# Reshaping a nanobody against an acyl carrier protein

A serine at the head of a helix, in the motif where acyl carrier proteins typically bear their phosphopantetheine arm, marks one end of this binding site. The target is the acyl carrier protein of a Rhodospirillaceae bacterium, and the binder is a 113-residue nanobody. All structures and binding outcomes here come from computation, not experiment.

Target sequence: MATGTDHQPSPDTFAALYEVIGGFNKTGTVLTPGTRFSEDLNFDSLVVMEFVAEVEDRFDISVPLNLLPDIATIADFAVALEKIVAEDRR

Starting nanobody: DVQLQASGGGSVQAGGSLRLSCVASQNILNNNKVGWYRQVPGSQRERVALIAGEIAIYAGSVEGRFTISRDNAKNSIYLQMNNLKPEDSAVYYCRARSNRSYWGQGTQVTVSS

Folding the sequences together gives this model.
Amino acid sequence: MATGTDHQPSPDTFAALYEVIGGFNKTGTVLTPGTRFSEDLNFDSLVVMEFVAEVEDRFDISVPLNLLPDIATIADFAVALEKIVAEDRR
Amino acid sequence: DVQLQASGGGSVQAGGSLRLSCVASQNILNNNKVGWYRQVPGSQRERVALIAGEIAIYAGSVEGRFTISRDNAKNSIYLQMNNLKPEDSAVYYCRARSNRSYWGQGTQVTVSS
Repeated sequence: MATGTDHQPSPDTFAALYEVIGGFNKTGTVLTPGTRFSEDLNFDSLVVMEFVAEVEDRFDISVPLNLLPDIATIADFAVALEKIVAEDRR
Repeated sequence: DVQLQASGGGSVQAGGSLRLSCVASQNILNNNKVGWYRQVPGSQRERVALIAGEIAIYAGSVEGRFTISRDNAKNSIYLQMNNLKPEDSAVYYCRARSNRSYWGQGTQVTVSS
């Protein structure tokens, strides 16, 4: 059965996320799928909420607050974002 | 169905204050993201202020001048707008967001020089 490959976020999703994160990335940290919001970007809870609000407005979606504890890296957020977008289009 | 009713807009001189109110028909504001957006004709709606959990965030252009608050007992959110500028003139919409969005009908704010 073909599974697992459905969890790979597209390059377009990463590009869009990198653009949004760029507005919060004052020090110029290199962004990769494995970059961690807290440990690598030093986002605190306020900055995370601002980032999420910007994503929600740009993608016209709602990111449930209960997903945030499970998201550590840009790749984690990209997976969640694609799932939310797919549900909205249904 | 859930309804949001925005009010409190009006005309005011630059430097003045207004307080916007938004009342929900159901108890949906206490556990949701709630906020105020504004739109100038010909432009996209922009986020002005948002409460998510216990954190309030503001657009940079209004920080220090606007304050969002929530009164769960009255199913209401408010936007206190101080030191208003002509650039603040817009239709203001309240929004409550969970797994979907609910929008108010808007209230006009006009700030004259």

Numbering runs sequentially along each chain and follows no antibody scheme. Mutations always refer to the binder.

From the target's S45, the helix passes hydrophobic L46 and M49, then acidic E50, E54, E56 and D57, before giving way to a loop. In the starting model, the binder's CDR2 residues I55 and I57 cover the early turns. Its K33 (CDR1), R47 (framework), R95 and R97 (both CDR3) form salt bridges farther along. Each candidate is compared with the parent sequence, the best design up to that point.

## I57→V, R95→F and S98→M

Together these mutations are predicted to be neutral, so the parent sequence stays. The smaller valine still packs against the target's E50 and adds L46. M98 keeps a hydrogen bond to the target's S62, made through the binder's backbone. F95 gives up the salt bridge to the target's D57, suggesting that this bridge is either dispensable here or offset by the other mutations.

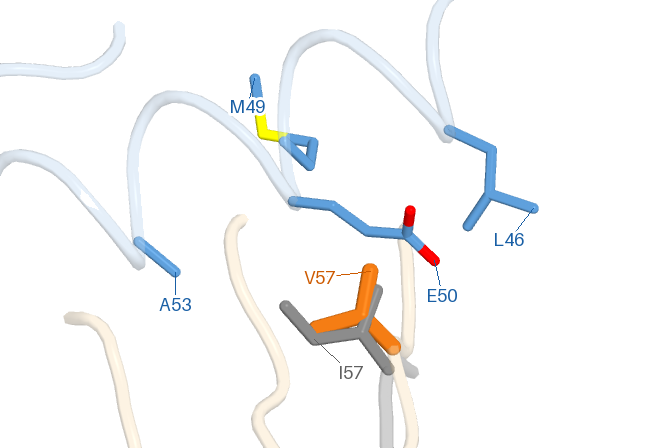
I57→V beside target L46, M49, E50 and A53, with the old side chain gray, the new one orange and target residues blue. These views use one predicted model apiece and draw its polar contacts as dashes; the text counts only contacts that most of the models share.

## A52→I

The predicted effect of A52→I, in CDR2, is neutral. Alanine only grazes the target's M49, whereas isoleucine packs against both M49 and L65, and the binder's R47 gains a hydrogen bond to the backbone of target A53. The added contacts bring no clear advantage, and the mutation is not kept.

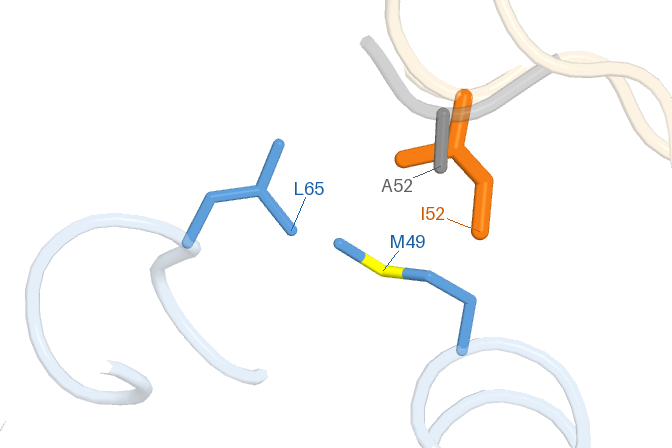
A52→I with target M49 and L65.

## L50→P, I55→P and R97→K

This combination is predicted to be strongly deleterious, and no reliable complex emerges. In the parent sequence, L50 brushes the target's A53, I55 covers S45 and L46, and R97 pairs with E56 and D57. Prolines may distort CDR2, while lysine keeps arginine's charge but lacks its broad hydrogen-bonding group. Any of these could contribute.

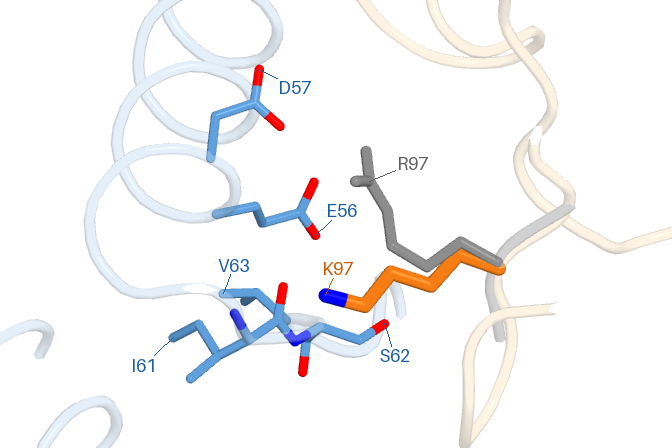
R97→K, with the variant laid onto the earlier design's pose, near target E56, D57, I61, S62 and V63.

## A52→S, G53→N and I55→P

These CDR2 mutations are predicted to be deleterious, leaving the binding pose uncertain. A52 and G53 lie at the edge of the target's M49 and L65, respectively, a greasy surface that offers little to polar side chains. Proline at 55 is shared with the previous candidate, but neither isolates it.

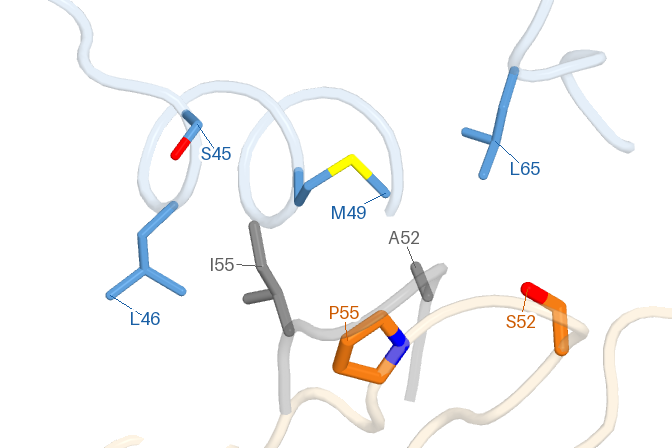
I55→P and A52→S with target S45, L46, M49 and L65.

## L50→D

On its own, L50→D is predicted to be deleterious, and the candidate cannot be placed confidently on the target. Leucine makes only glancing contact with the target's A53, so little direct packing is at stake. More plausibly, a carboxylate is unwelcome near this acidic helix, or leucine supports the binder's own structure.

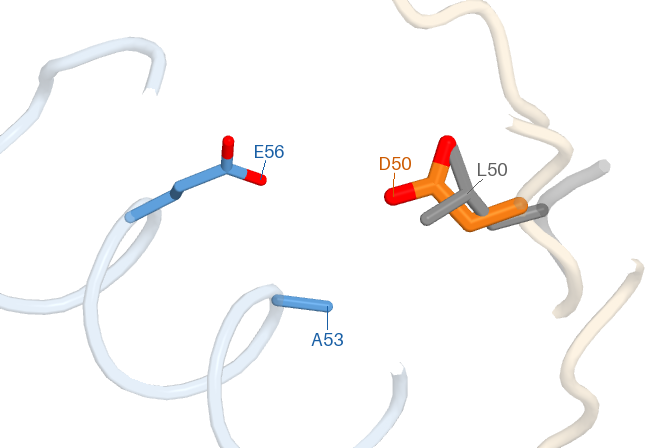
L50→D with target A53 and E56.

## N31→D and S98→N

The pair is predicted to be beneficial and becomes the new parent sequence. Position 31, in CDR1, has no lasting target contact before or after, and N98 makes the same backbone hydrogen bond to the target's S62 as serine did. These contacts do not explain the gain, and neither mutation can be credited alone.

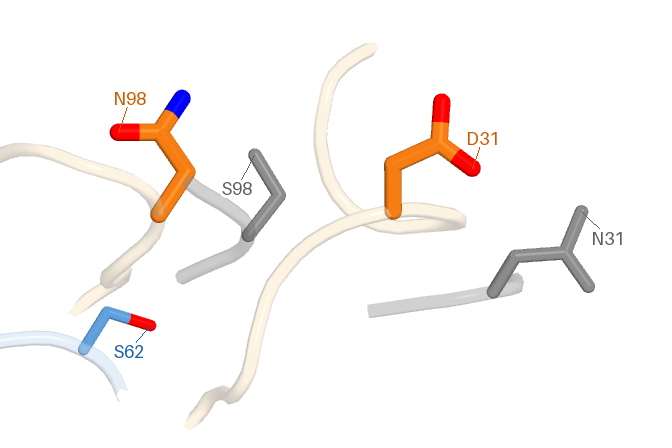
S98→N and N31→D with target S62.

## L50→F, R95→K and R97→K

A strongly deleterious effect is predicted for this trio, with no trustworthy pose. In the current parent sequence, R95 bridges the target's D57 and D60. R97 pairs with E56 and D57 and hydrogen-bonds to the backbone of I61. Lysines may be unable to reproduce that network, although the bulky ring at 50 could also be responsible.

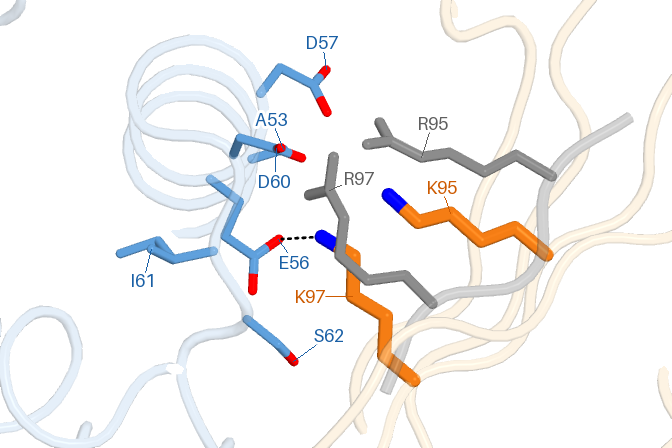
R97→K and R95→K with target A53, E56, D57, D60, I61 and S62.

## A56→W

This CDR2 mutation is predicted to be deleterious. Tryptophan, like alanine, scarcely reaches the target's L46, so the large ring adds no real packing. The contacts leave the penalty unexplained, though the loop may accommodate such bulk poorly.

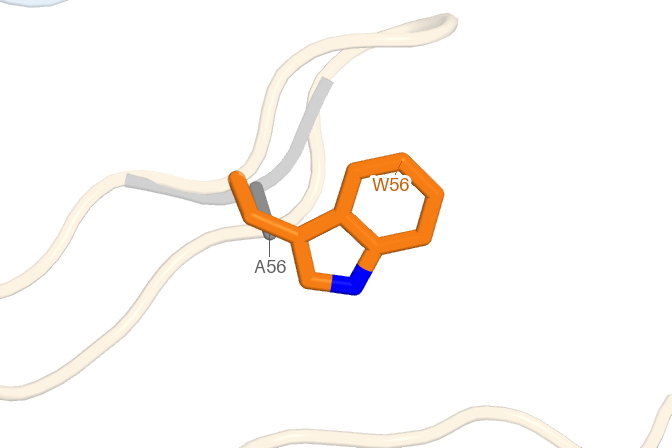
A56→W, with no target residue close enough to be drawn.

## A52→L

Leucine at 52 is predicted to be neutral and is not carried forward. In this parent sequence alanine rests against the target's L65; leucine packs against M49 instead, while the binder's K33 gains a hydrogen bond to target S62. Trading one hydrophobic partner for another may explain the even result.

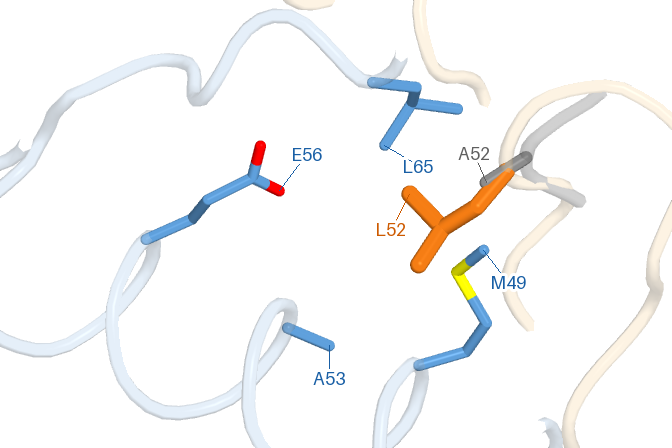
A52→L with target M49, A53, E56 and L65.

## K33→T, R95→H and N98→Q

These mutations are predicted to be strongly deleterious, and the modelled complex becomes unreliable. K33 normally packs against the target's E56 and L65, forms a salt bridge with E56 and hydrogen-bonds to the backbone of V63. Threonine has neither its reach nor its charge. Because position 95 lost its charge and 98 changed in an earlier neutral candidate, K33→T is the leading suspect, though it is not tested alone.

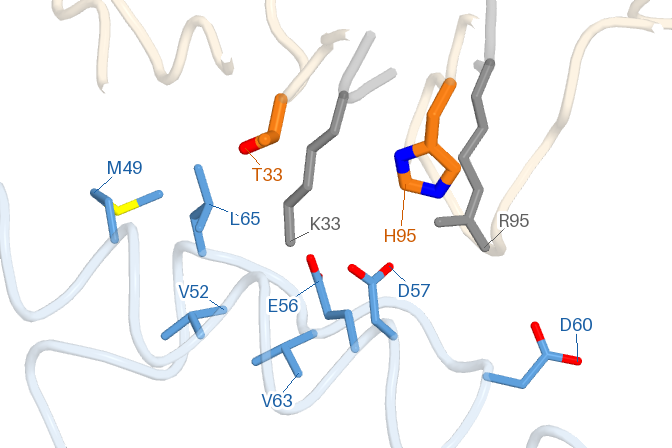
K33→T and R95→H with target M49, V52, E56, D57, D60, V63 and L65.

## I55→F, A56→T and N98→G

This set is predicted to be beneficial, and all three mutations enter the parent sequence. I55, which by now packs only against the target's M49, gives way to a ring spanning S45, L46 and M49. T56 stays at the margin of target L46, and G98 loses the backbone hydrogen bond to S62. Broader hydrophobic coverage is a plausible source of the gain, but the credit belongs to the set.

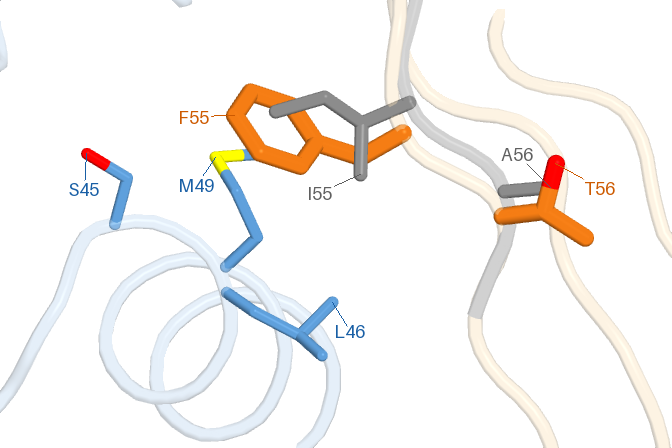
I55→F and A56→T with target S45, L46 and M49.

## G53→R, F55→A and I57→T

The prediction for this combination is strongly deleterious. Several contacts appear: R53 packs against the target's L65, T57 adds L46 to M49 and E50, and the binder's L50 meets M49. However, A55 keeps only M49, and R97 stops packing against target I61. Scattered new contacts apparently cannot make up for what is lost.

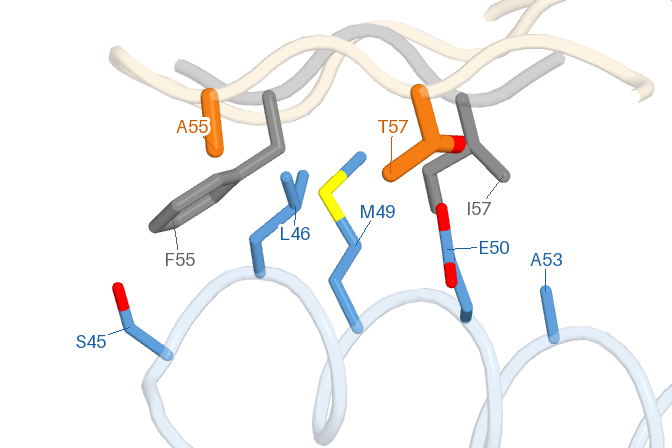
I57→T and F55→A with target S45, L46, M49, E50 and A53.

## F55→I and I57→H

These two mutations are predicted to be strongly deleterious, with no convincing bound arrangement. Isoleucine at 55 was compatible with a complex in earlier designs, so suspicion also falls on H57. Its polar ring may fit poorly where isoleucine lay against the target's M49 and E50.

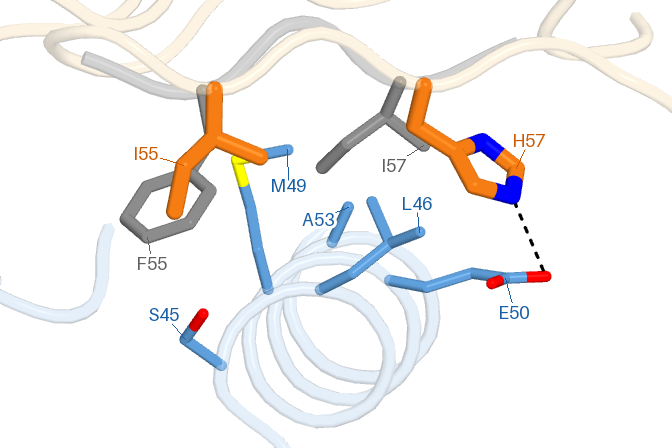
I57→H and F55→I with target S45, L46, M49, E50 and A53.

## F55→V and G98→L

This pair is predicted to be deleterious. Valine retains the target's M49 but lets go of S45 and L46, while L98, like glycine, only skims S62. The shrunken contact at 55 is the likelier cause, consistent with a small side chain covering too little of the helix.

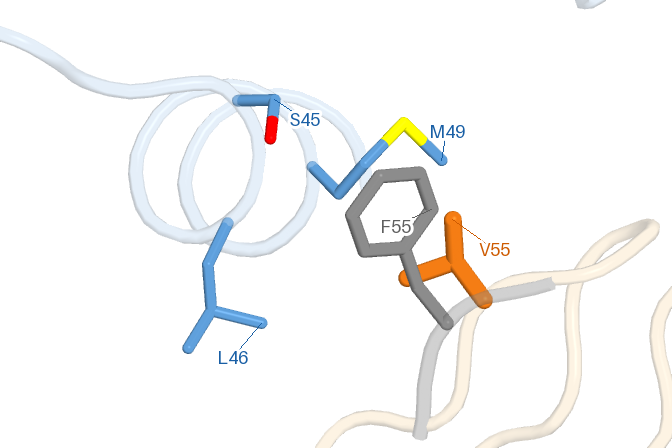
F55→V with target S45, L46 and M49.

## K33→W and I57→R

Together these are predicted to be strongly deleterious, and no dependable pose is found. Tryptophan cannot replace the salt bridge from K33 to the target's E56. Arginine at 57 might seem a natural partner for target E50, but it also brings charge beside hydrophobic M49. The two effects cannot be separated.

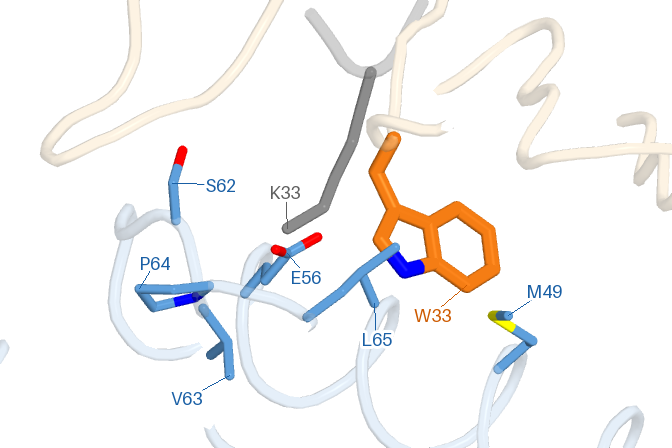
K33→W with target M49, E56, S62, V63, P64 and L65.

## A52→I in the current parent sequence

This time A52→I is predicted to be beneficial, and it is carried forward. Alanine only brushes the target's M49 and L65; isoleucine packs against both and also reaches V52, although the binder's I57 loses its hold on M49. As the sole mutation, it earns the credit. It was neutral in the starting design, which suggests that the intervening mutations help it settle into this hydrophobic patch.

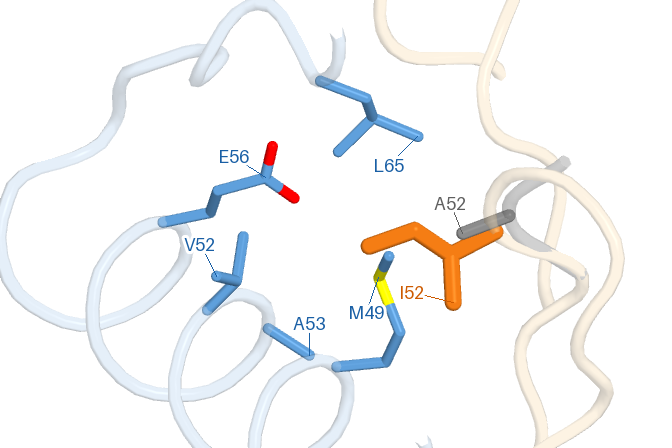
A52→I with target M49, V52, A53, E56 and L65.

## L50→I and G98→N

Modest as they look, these mutations are predicted to be strongly deleterious. I50 remains at the fringe of the target's A53, N98 restores the backbone hydrogen bond to S62, and the binder's I57 regains target M49. The contacts do not account for the decline. Since an earlier parent sequence carried N98, one possibility is that branching close to the backbone at 50 disturbs the binder.

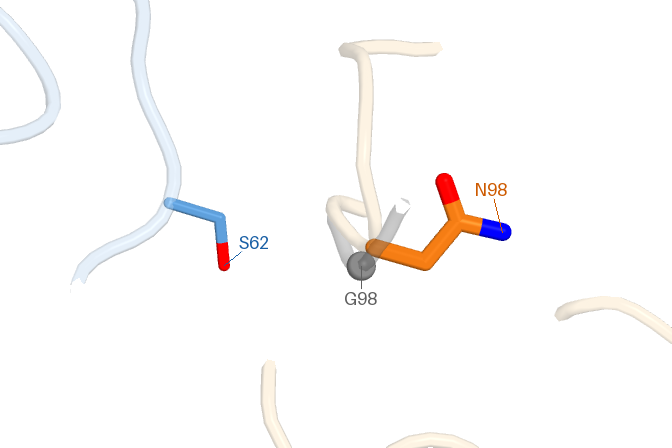
G98→N with target S62.

## I52→E and I57→R

This pair is predicted to be strongly deleterious and yields no credible complex. Glutamate puts a charge where isoleucine packed against the target's M49, V52 and L65, with acidic E56 nearby. Arginine again replaces the isoleucine lying against target E50. Either could be costly, and the parent sequence stands.

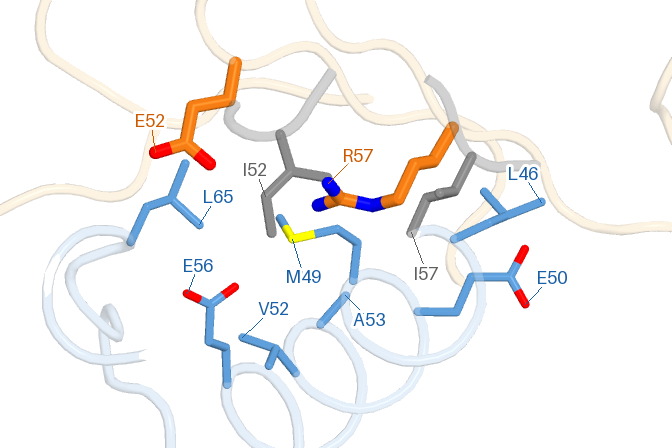
I52→E and I57→R with target L46, M49, E50, V52, A53, E56 and L65.

## The resulting design

The best design overall carries N31→D, A52→I, I55→F, A56→T and S98→G. It is predicted to bind far better than the starting nanobody, and its interface is modelled with confidence.

Final nanobody: DVQLQASGGGSVQAGGSLRLSCVASQNILNDNKVGWYRQVPGSQRERVALIIGEFTIYAGSVEGRFTISRDNAKNSIYLQMNNLKPEDSAVYYCRARGNRSYWGQGTQVTVSS

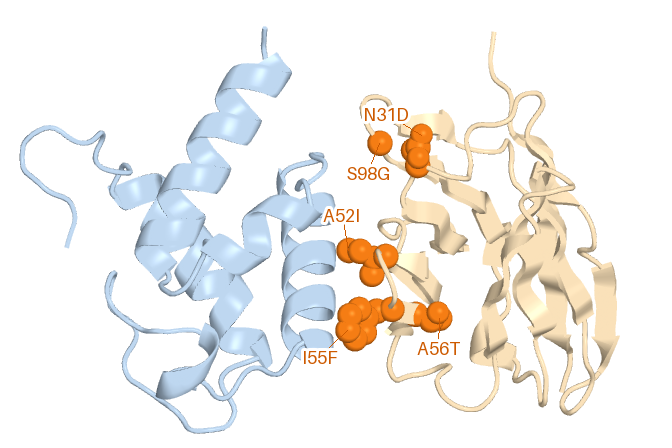
The whole final complex, with the target pale blue, the binder pale orange and side chains that differ from the start as orange spheres.

## What this target wants from a binder

The predictions favor hydrophobic coverage at one end of the site and positive charge at the other. In CDR2, they favor phenylalanine at 55 over the target's S45, L46 and M49, and isoleucine at 52 against M49, V52 and L65. Position 57 appears to suit an aliphatic side chain lying against target E50.

At the acidic end, the binder's K33 pairs with the target's E56 and hydrogen-bonds to the following loop. Framework residues Y37 and R47, never varied, hold target D57, with R47 also reaching E54. R95 and R97 bridge target D57 and D60, although R95 was replaceable in one neutral combination. The backbone hydrogen bond from position 98 appears optional.

The predictions argue against aspartate at 50 and tryptophan at 56, each tested alone. With less certainty, because the mutations came in groups, they also disfavor other replacements of L50, loss of K33 or R97, proline or small residues at 55, and polar or charged residues at 52, 53 and 57.